The starting design is a 115-residue nanobody that lies across the β-strands of its target, a subtilisin inhibitor domain-containing protein from Nonomuraea. Every structure and outcome here is a computational prediction, with nothing measured in the lab.

Target sequence: MRAIKILALTGAFMMAATAPALAEQRPRSSLKVAVTVADTAKTVRLTCDRDGGDHPTPRAACRLLRAVKGRPARLEVRKNPICTKEFRPHTVEIWGAWRGKPVRFTKTYSNACLMKAAGGAVFTL

Starting nanobody: QLQLVESGGGLVQAGGSMRLSCAASRNIRNLVLGWHRQAPGKQRELVAKIWDDFTMYADSVKGRFTISRDNTKNTVYLQMNSLKVEDTAVYYCAALESGEWKLYWGQGTQVTVSS

Predicted structure:
């Protein structure tokens, strides 16, 4: 009358991961930034925490986004900007994920100066 | 230069399904691809868009429409289920090329939903 206890070695299953081809785990912060003006548009990919993508200034853009915890609506790089009153609407769209959470932002600025005053490097494509 | 050609439109009964296709003249891997529609007397509106595996939908189509892509065929799709008369429109394929100030449009395909 005695059950032998098999000591389960919880030795870490080192996943001999066939991690699927190291098929890249998508960065947890991966954003599409688009600016539309009149009948044309430009879009870039911005990754953060490994700052990159084809955004022209990924490190500066990611620094700004980190300062607002990934909330593009809170971007205000310059307060009280001195801008012309030119009316040439610029629509910014940002969508994707920030540290695994969905991001969706859309705002139209009356001109490029106001757009850049709000978003700085983030919106400067 | 990028050319986009839509197909798959036509007449369908309300509650039915339809799949639109948009063939691109070159590689679509790094494009933002989308569908827009224009109903009679209305302005063109976004329906859905995709880049990589991120998608966005207009509220009016969420849960009924699905955008997808096949990079090997340079094709983007719009699966439309539970169609309503209000979905009647010309549907346009659109593409944004990364790093360029250029927005490409197809010629459109008519979708007509009859009651």
């Amino acid at each position: 009358m005695r059950a032998i206890k098999i000591l389960a070695l919880t030795g870490a299953f080192m996943m001999a991961a066939t991690a699927p081809a190291l098929a890249e785990q998508r960065p947890r912060s991966s954003l599409k930034v688009a600016v539309t003006v009149a009948d044309t548009a430009k879009t870039v990919r911005l990754t953060c925490d490994r700052d990159g993508g084809d955004h022209p200034t990924p490190r500066a853009a990611c620094r700004l986004l980190r300062a607002v915890k990934g909330r593009p609506a809170r971007l205000e790089v310059r307060k009280n900007p001195i801008c012309t009153k030119e009316f040439r609407p610029h629509t910014v769209e940002i969508w994707g994920a920030w540290r695994g959470k969905p991001v969706r932002f859309t705002k139209t600025y009356s001109n490029a100066c106001l757009m850049k005053a709000a978003g700085g490097a983030v919106f400067t494509l | 230069q990028l050319q986009l050609v839509e197909s798959g439109g036509g007449l369908v009964q309300a509650g039915g399904s339809m799949r639109l296709s948009c063939a691109a003249s070159r590689n679509i891997r790094n494009l933002v691809l989308g569908w827009h529609r224009q109903a009679p007397g209305k302005q063109r509106e976004l329906v859905a868009k995709i880049w990589d595996d991120f998608t966005m939908y207009a509220d009016s189509v969420k849960g009924r429409f699905t955008i997808s892509r096949d990079n090997t065929k340079n094709t983007v799709y719009l699966q439309m289920n539970s169609l309503k008369v209000e979905d009647t429109a010309v549907y346009y394929c659109a593409a944004l090329e990364s790093g360029e100030w250029k927005l490409y449009w197809g010629q459109g395909t008519q979708v007509t939903v009859s009651s």

Residues are numbered sequentially along each chain, without an antibody numbering scheme. Two binder loops make most of the contact. In CDR2, Lys49, Trp51, Phe54 and Met56 gather around the target's Trp95, and Lys49 forms a salt bridge with target Glu93. CDR3 runs beside the target strand from Thr40 to Thr43, hydrogen bonding to its backbone and laying Trp101 against it. Each new design is built on the best so far, called the reference, and compared with it.

The first design is R29I+E100Q. Arg29 in CDR1 has no steady partner, and Glu100 in CDR3 only grazes the target's Ala41 and Lys42. The pair scores level with the reference and is not kept. The new side chains are just as uninvolved, which probably explains why losing their charges matters little, though binder Trp51 does slip off target Trp95.

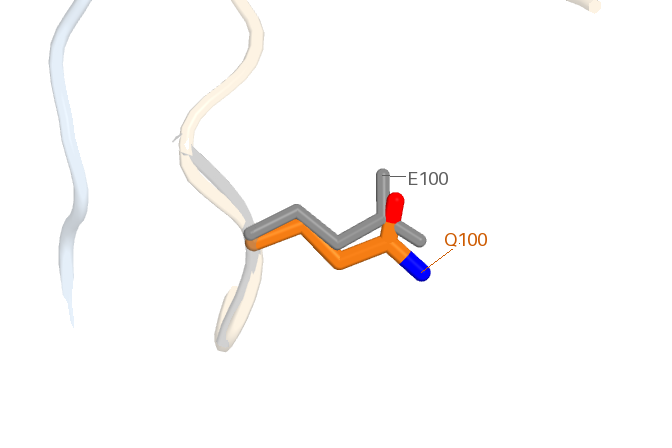
E100Q, with the old side chain in gray and the new in orange; target residues, blue in close-ups, are too distant to be drawn here. In every panel, a dashed line is a polar contact in that particular model; only those that persist from model to model count as bonds in the text.

M56R+E100Q combines the same change at position 100 with one at Met56, which rests against the target's Trp95 and Arg104. Again the result is about even, and the reference stays. Arg56 forms a salt bridge with target Glu93, while binder Val32 loses target Trp95 and binder Phe54 loses target Ala97. The new charge pair may simply offset the lost packing.

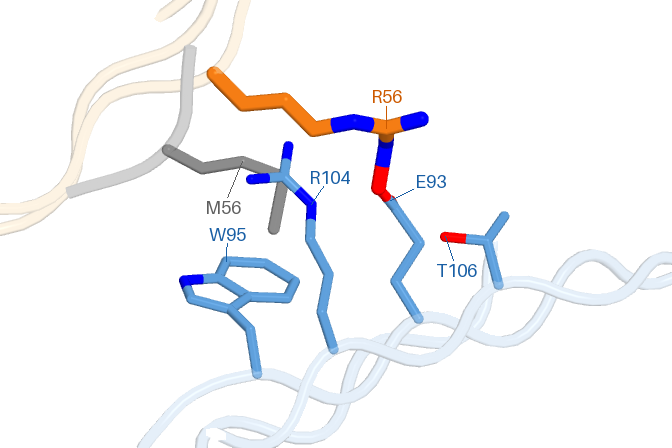
M56R beside target Glu93, Trp95, Arg104 and Thr106.

F54I replaces the CDR2 ring that lies over the target's Trp95, Gly96 and Ala97. This design scores below the reference. It has no reliably predicted pose, so there are no new contacts to inspect. One possibility is that isoleucine, which branches close to the backbone, fits this part of the loop poorly.

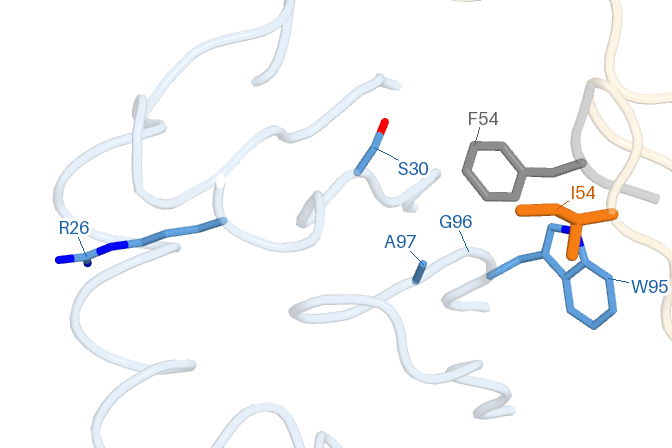
F54I with target Trp95, Gly96 and Ala97 among its neighbors.

E100Q now comes alone, removing a negative charge at the fringe of target Ala41 and Lys42. It ties with the reference and is left behind. Gln100 brushes those residues and Thr43, while binder Asp53 loses its salt bridge to target Arg26 and binder Phe54 leaves target Ala97. Neither the charge nor those contacts seem essential.

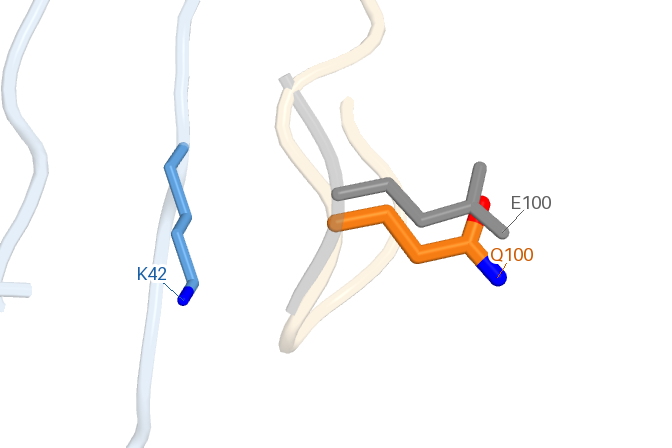
E100Q near target Lys42.

W51F+G99E alters both main loops. Trp51 spreads across the target's Ser30, Leu31, Lys32, Arg45 and Trp95, and Gly99 pairs backbone to backbone with target Thr43. The design scores far below the reference, and its placement is uncertain. Glycine allows backbone shapes that glutamate resists, so the strand pairing may suffer, but this pair cannot tell us which change is responsible.

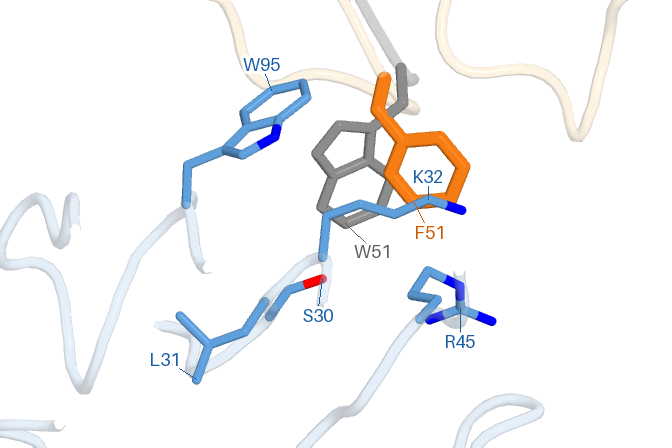
W51F among target Ser30, Leu31, Lys32, Arg45 and Trp95.

In M56Y+W101I, the outgoing residues are Met56, next to target Trp95 and Arg104, and Trp101, which covers target Val35, Val37, Thr40, Ala41 and Lys42. Together the changes score below the reference. No dependable pose emerges. Isoleucine is unlikely to cover as much surface as tryptophan, although the bulkier tyrosine could also contribute.

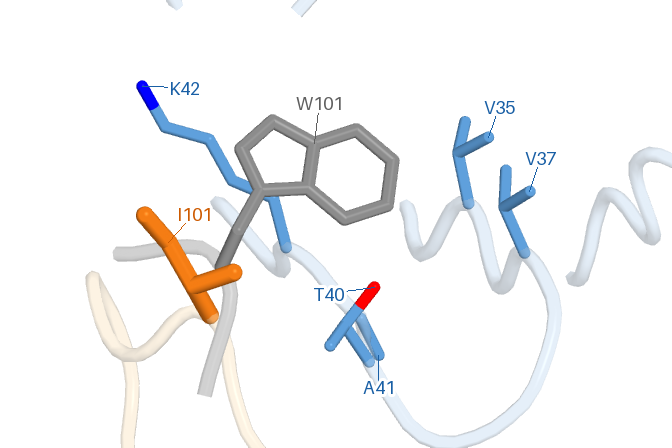
W101I facing target Val35, Val37, Thr40, Ala41 and Lys42.

W51F+F54L shrinks both CDR2 aromatics: Trp51, which reaches target Lys32, Arg45 and Trp95, and Phe54, which spans target Trp95 to Ala97. The result scores far below the reference, with no trustworthy structure to explain it. Trimming both side chains may leave this arrangement of the loop with too little support.

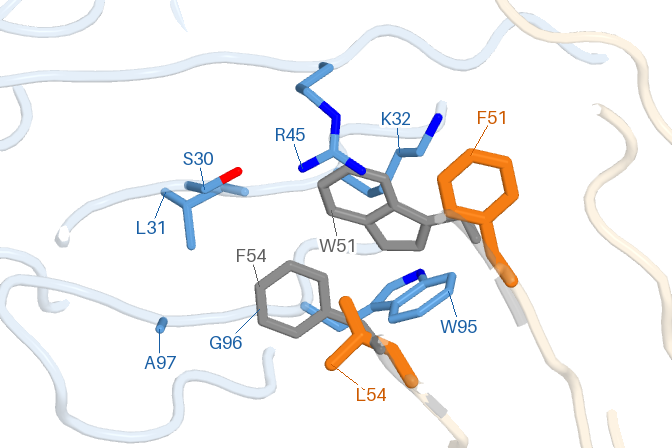
W51F+F54L with target residues including Lys32, Arg45, Trp95 and Gly96.

W51S removes that ring system entirely from its patch around target Lys32, Arg45 and Trp95. The design scores on a par with the reference, which remains the starting nanobody. Ser51 hydrogen bonds to target Lys32 and still touches Trp95, and the binder's Asp52 gains a salt bridge to the same lysine. Polar contacts can apparently stand in for bulk here.

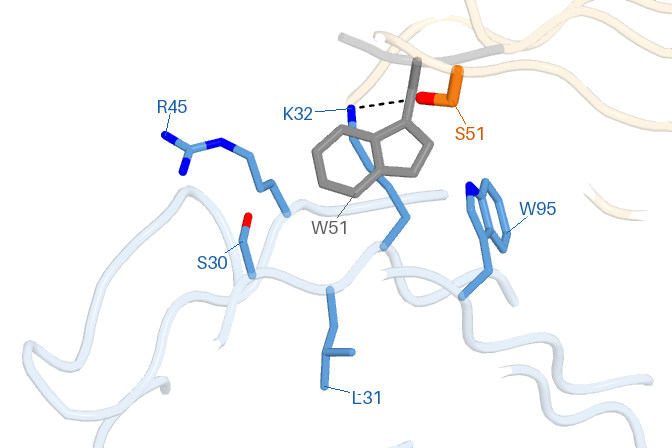
W51S shown with target Ser30, Leu31, Lys32, Arg45 and Trp95.

T55P+L96N changes Thr55, which only skims target Trp95, and Leu96, which leans on target Ala41 and Thr43. This design scores far above the reference and takes its place. Pro55 remains at the margin, but Asn96 hydrogen bonds to the backbone of Ala41 and Thr43 and to the Thr43 side chain. Elsewhere, binder Arg44 gains a salt bridge to target Asp39, binder Trp51 trades target Leu31 and Trp95 for Thr43 and Val44, and binder Val32 leaves target Lys32.

An amide can both donate and accept hydrogen bonds, which suits an exposed strand in a way leucine cannot. That makes Asn96 a plausible source of the gain, but proline may help by stiffening CDR2, and the effects are not separated. Both changes carry forward.

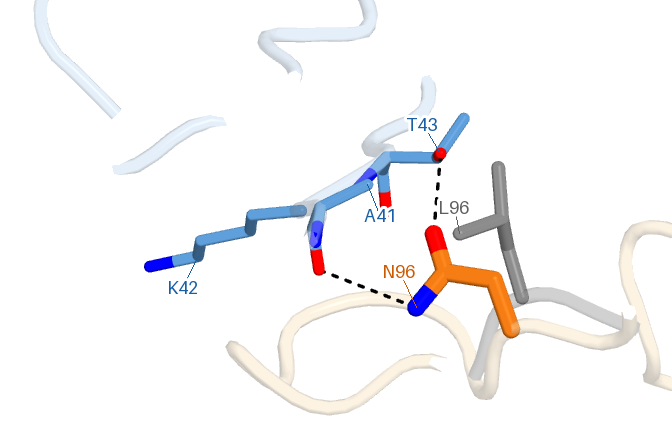
L96N alongside target Ala41, Lys42 and Thr43.

W51F is next made alone on this reference, where Trp51 contacts the target's Lys32, Thr43, Val44 and Arg45. It scores above the reference and is kept. Phe51 holds all of these but Val44, and binder Asn30 gains a hydrogen bond to target Arg45, while binder Arg44 and Trp105 let go of target Asp39. The smaller ring may let the binder settle better around Arg45. The earlier designs containing W51F had other changes alongside it and lacked T55P+L96N, so context probably matters.

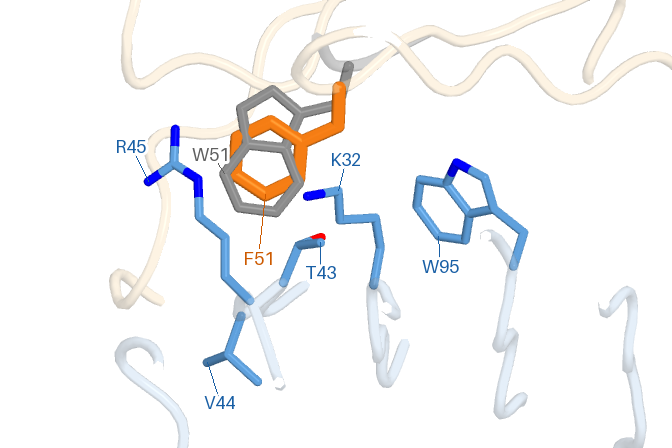
W51F amid target Lys32, Thr43, Val44, Arg45 and Trp95.

L103I moves the branch point of a CDR3 side chain that sits against target Thr40 and Ala41. The design scores about the same, and the reference is unchanged. Ile103 touches the same residues, suggesting that either shape will do.

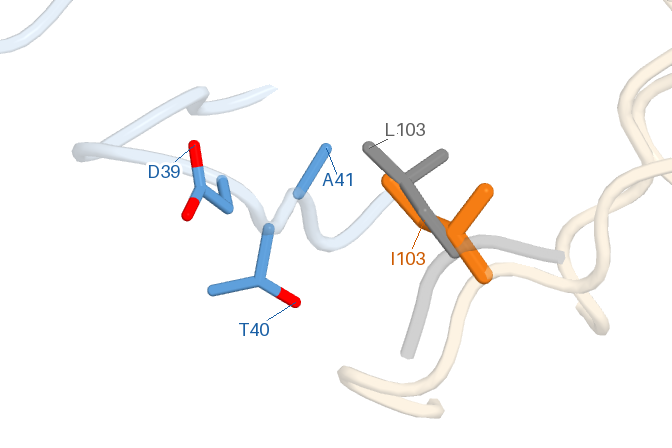
L103I next to target Asp39, Thr40 and Ala41.

K49F puts a ring in place of the lysine that pairs with target Glu93 and lies along target Trp95. It scores far below the reference. Phe49 contacts both residues, but the salt bridge is gone, and binder Phe54 and Met56 lose touch with target Lys32 and Glu93, respectively. The likely cost is covering an acidic group while taking away its positive partner.

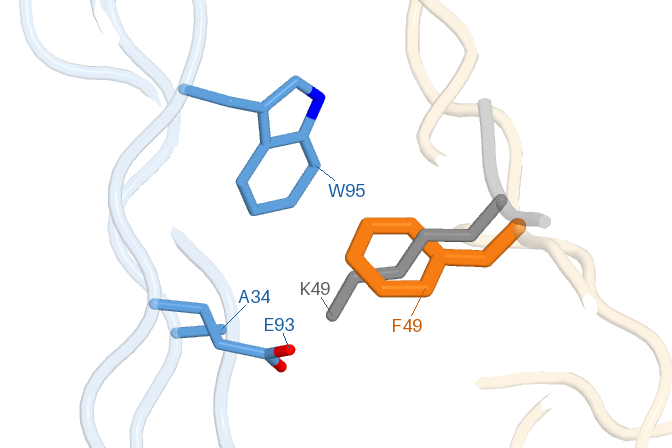
K49F opposite target Ala34, Glu93 and Trp95.

N96R+S98I replaces Asn96, hydrogen bonded to target Ala41 and Thr43, and Ser98, hydrogen bonded to target Asp54. The pair scores far below the reference, and the binder cannot be placed with confidence. Arginine may be too long for the space along the strand, and isoleucine has no hydroxyl to offer Asp54. Either or both could be at fault.

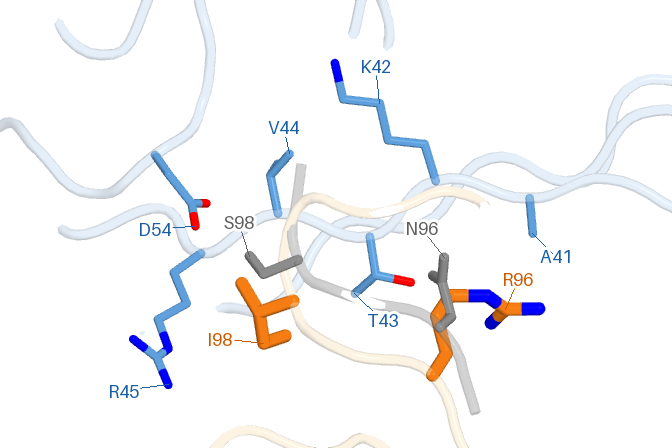
N96R+S98I with target Ala41 through Arg45 and Asp54.

N96D keeps the shape of the asparagine that bonds to target Ala41 and Thr43 but turns its amide into a carboxylate. This too scores far below the reference. Asp96 retains a hydrogen bond to Thr43 and loses those to the target backbone. A carboxylate cannot donate to a backbone carbonyl, so the amide's NH₂ is probably important, and the added charge may carry its own penalty.

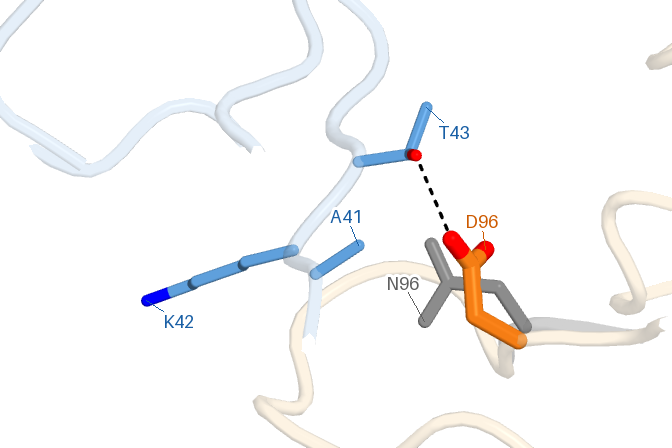
N96D beside target Ala41, Lys42 and Thr43.

W101M substitutes a flexible chain for the tryptophan lying over target Val35, Thr40, Ala41 and Lys42. The design scores far below the reference. Met101 reaches only Ala41 and Lys42. As the earlier design containing W101I also suggests, this patch seems to need a broad side chain, beyond mere hydrophobicity.

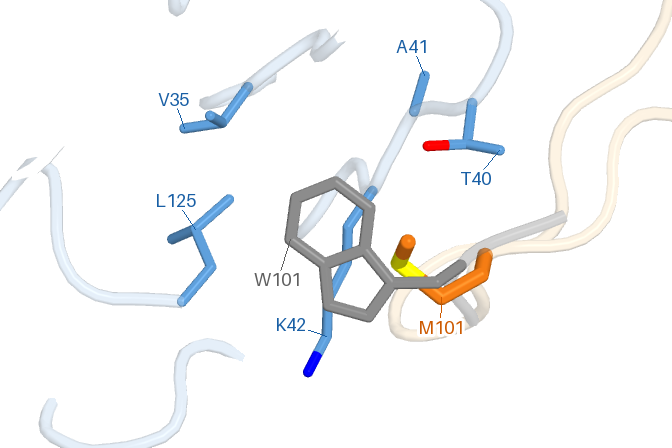
W101M with target Val35, Thr40, Ala41, Lys42 and Leu125.

M56L+L103I changes Met56, now touching target Glu93, Trp95 and Arg104, and Leu103, against target Thr40 and Ala41. It scores above the reference, and both changes are adopted. The new side chains keep the same partners, so the contacts do not explain the gain. Since L103I alone was neutral on the same reference, M56L is the likelier cause, by itself or with Ile103. Leucine is less flexible than methionine and may give up less freedom on binding.

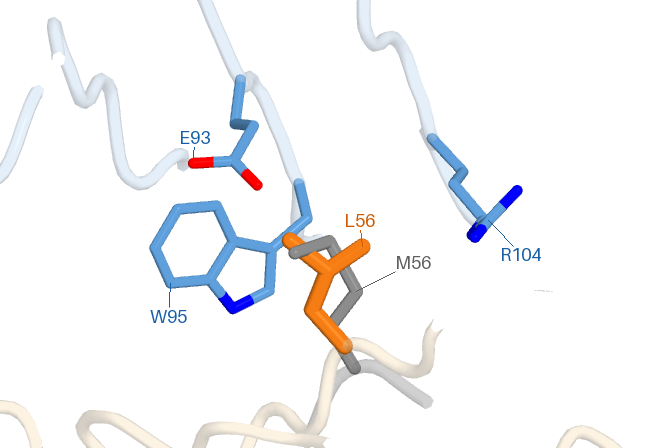
M56L against target Glu93, Trp95 and Arg104.

R29I+F54S alters Arg29, whose backbone now hydrogen bonds to target Arg45, and Phe54, which touches target Lys32 and Gly96 and makes a backbone hydrogen bond to target Trp95. The design scores level with the reference and is not kept. Both backbone bonds survive and Ser54 still meets Lys32, though the Gly96 contact goes, as does binder Asp52's packing against target Arg45. The ring seems dispensable in this setting, so the earlier F54I result may reflect isoleucine's shape or the starting interface.

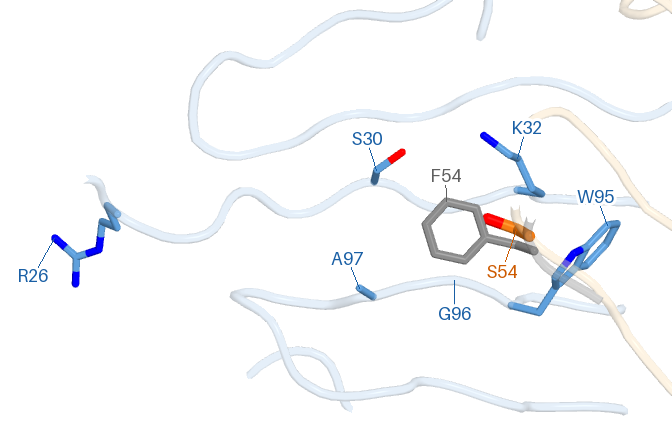
F54S among target residues including Lys32, Trp95 and Gly96.

The best design overall carries W51F+T55P+M56L+L96N+L103I. It scores far above the starting nanobody, and its interface is predicted with confidence.

Final nanobody: QLQLVESGGGLVQAGGSMRLSCAASRNIRNLVLGWHRQAPGKQRELVAKIFDDFPLYADSVKGRFTISRDNTKNTVYLQMNSLKVEDTAVYYCAANESGEWKIYWGQGTQVTVSS

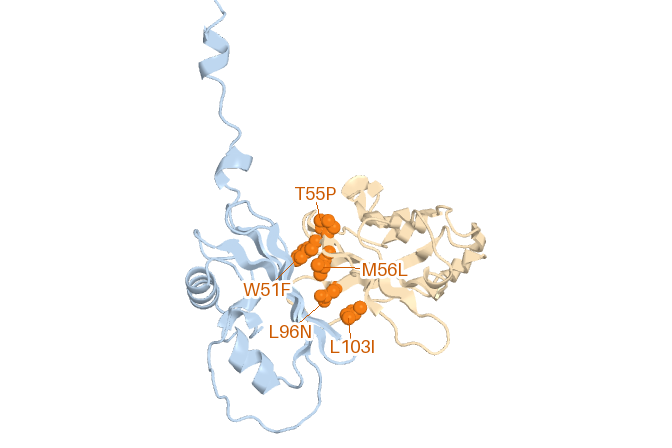
The whole final complex, with the target in pale blue, the binder in pale orange and side chains that differ from the start as orange spheres.

Against this target, the predictions favor a CDR3 that satisfies the strand from Thr40 to Thr43. That means a neutral amide at binder position 96 for the exposed backbone, and a broad tryptophan at 101 reaching target Val35 and Val37. The best design also keeps Gly99 for backbone pairing and Ser98 for target Asp54, though neither was changed alone. Leucine or isoleucine serves at 103.

In CDR2, the predictions favor a positive Lys49 facing target Glu93, phenylalanine at 51 against target Lys32 and Arg45, and leucine at 56 beside target Trp95. Binder Asp52 pairs with the same Lys32 and Arg45, and Pro55 is retained with its own contribution unknown. Binder positions 29 and 100 look tolerant, and 54 accepts serine in the final setting, though isoleucine fares poorly there in the starting one. The changes to avoid are a nonpolar ring at 49, a charged residue at 96 and a smaller side chain at 101.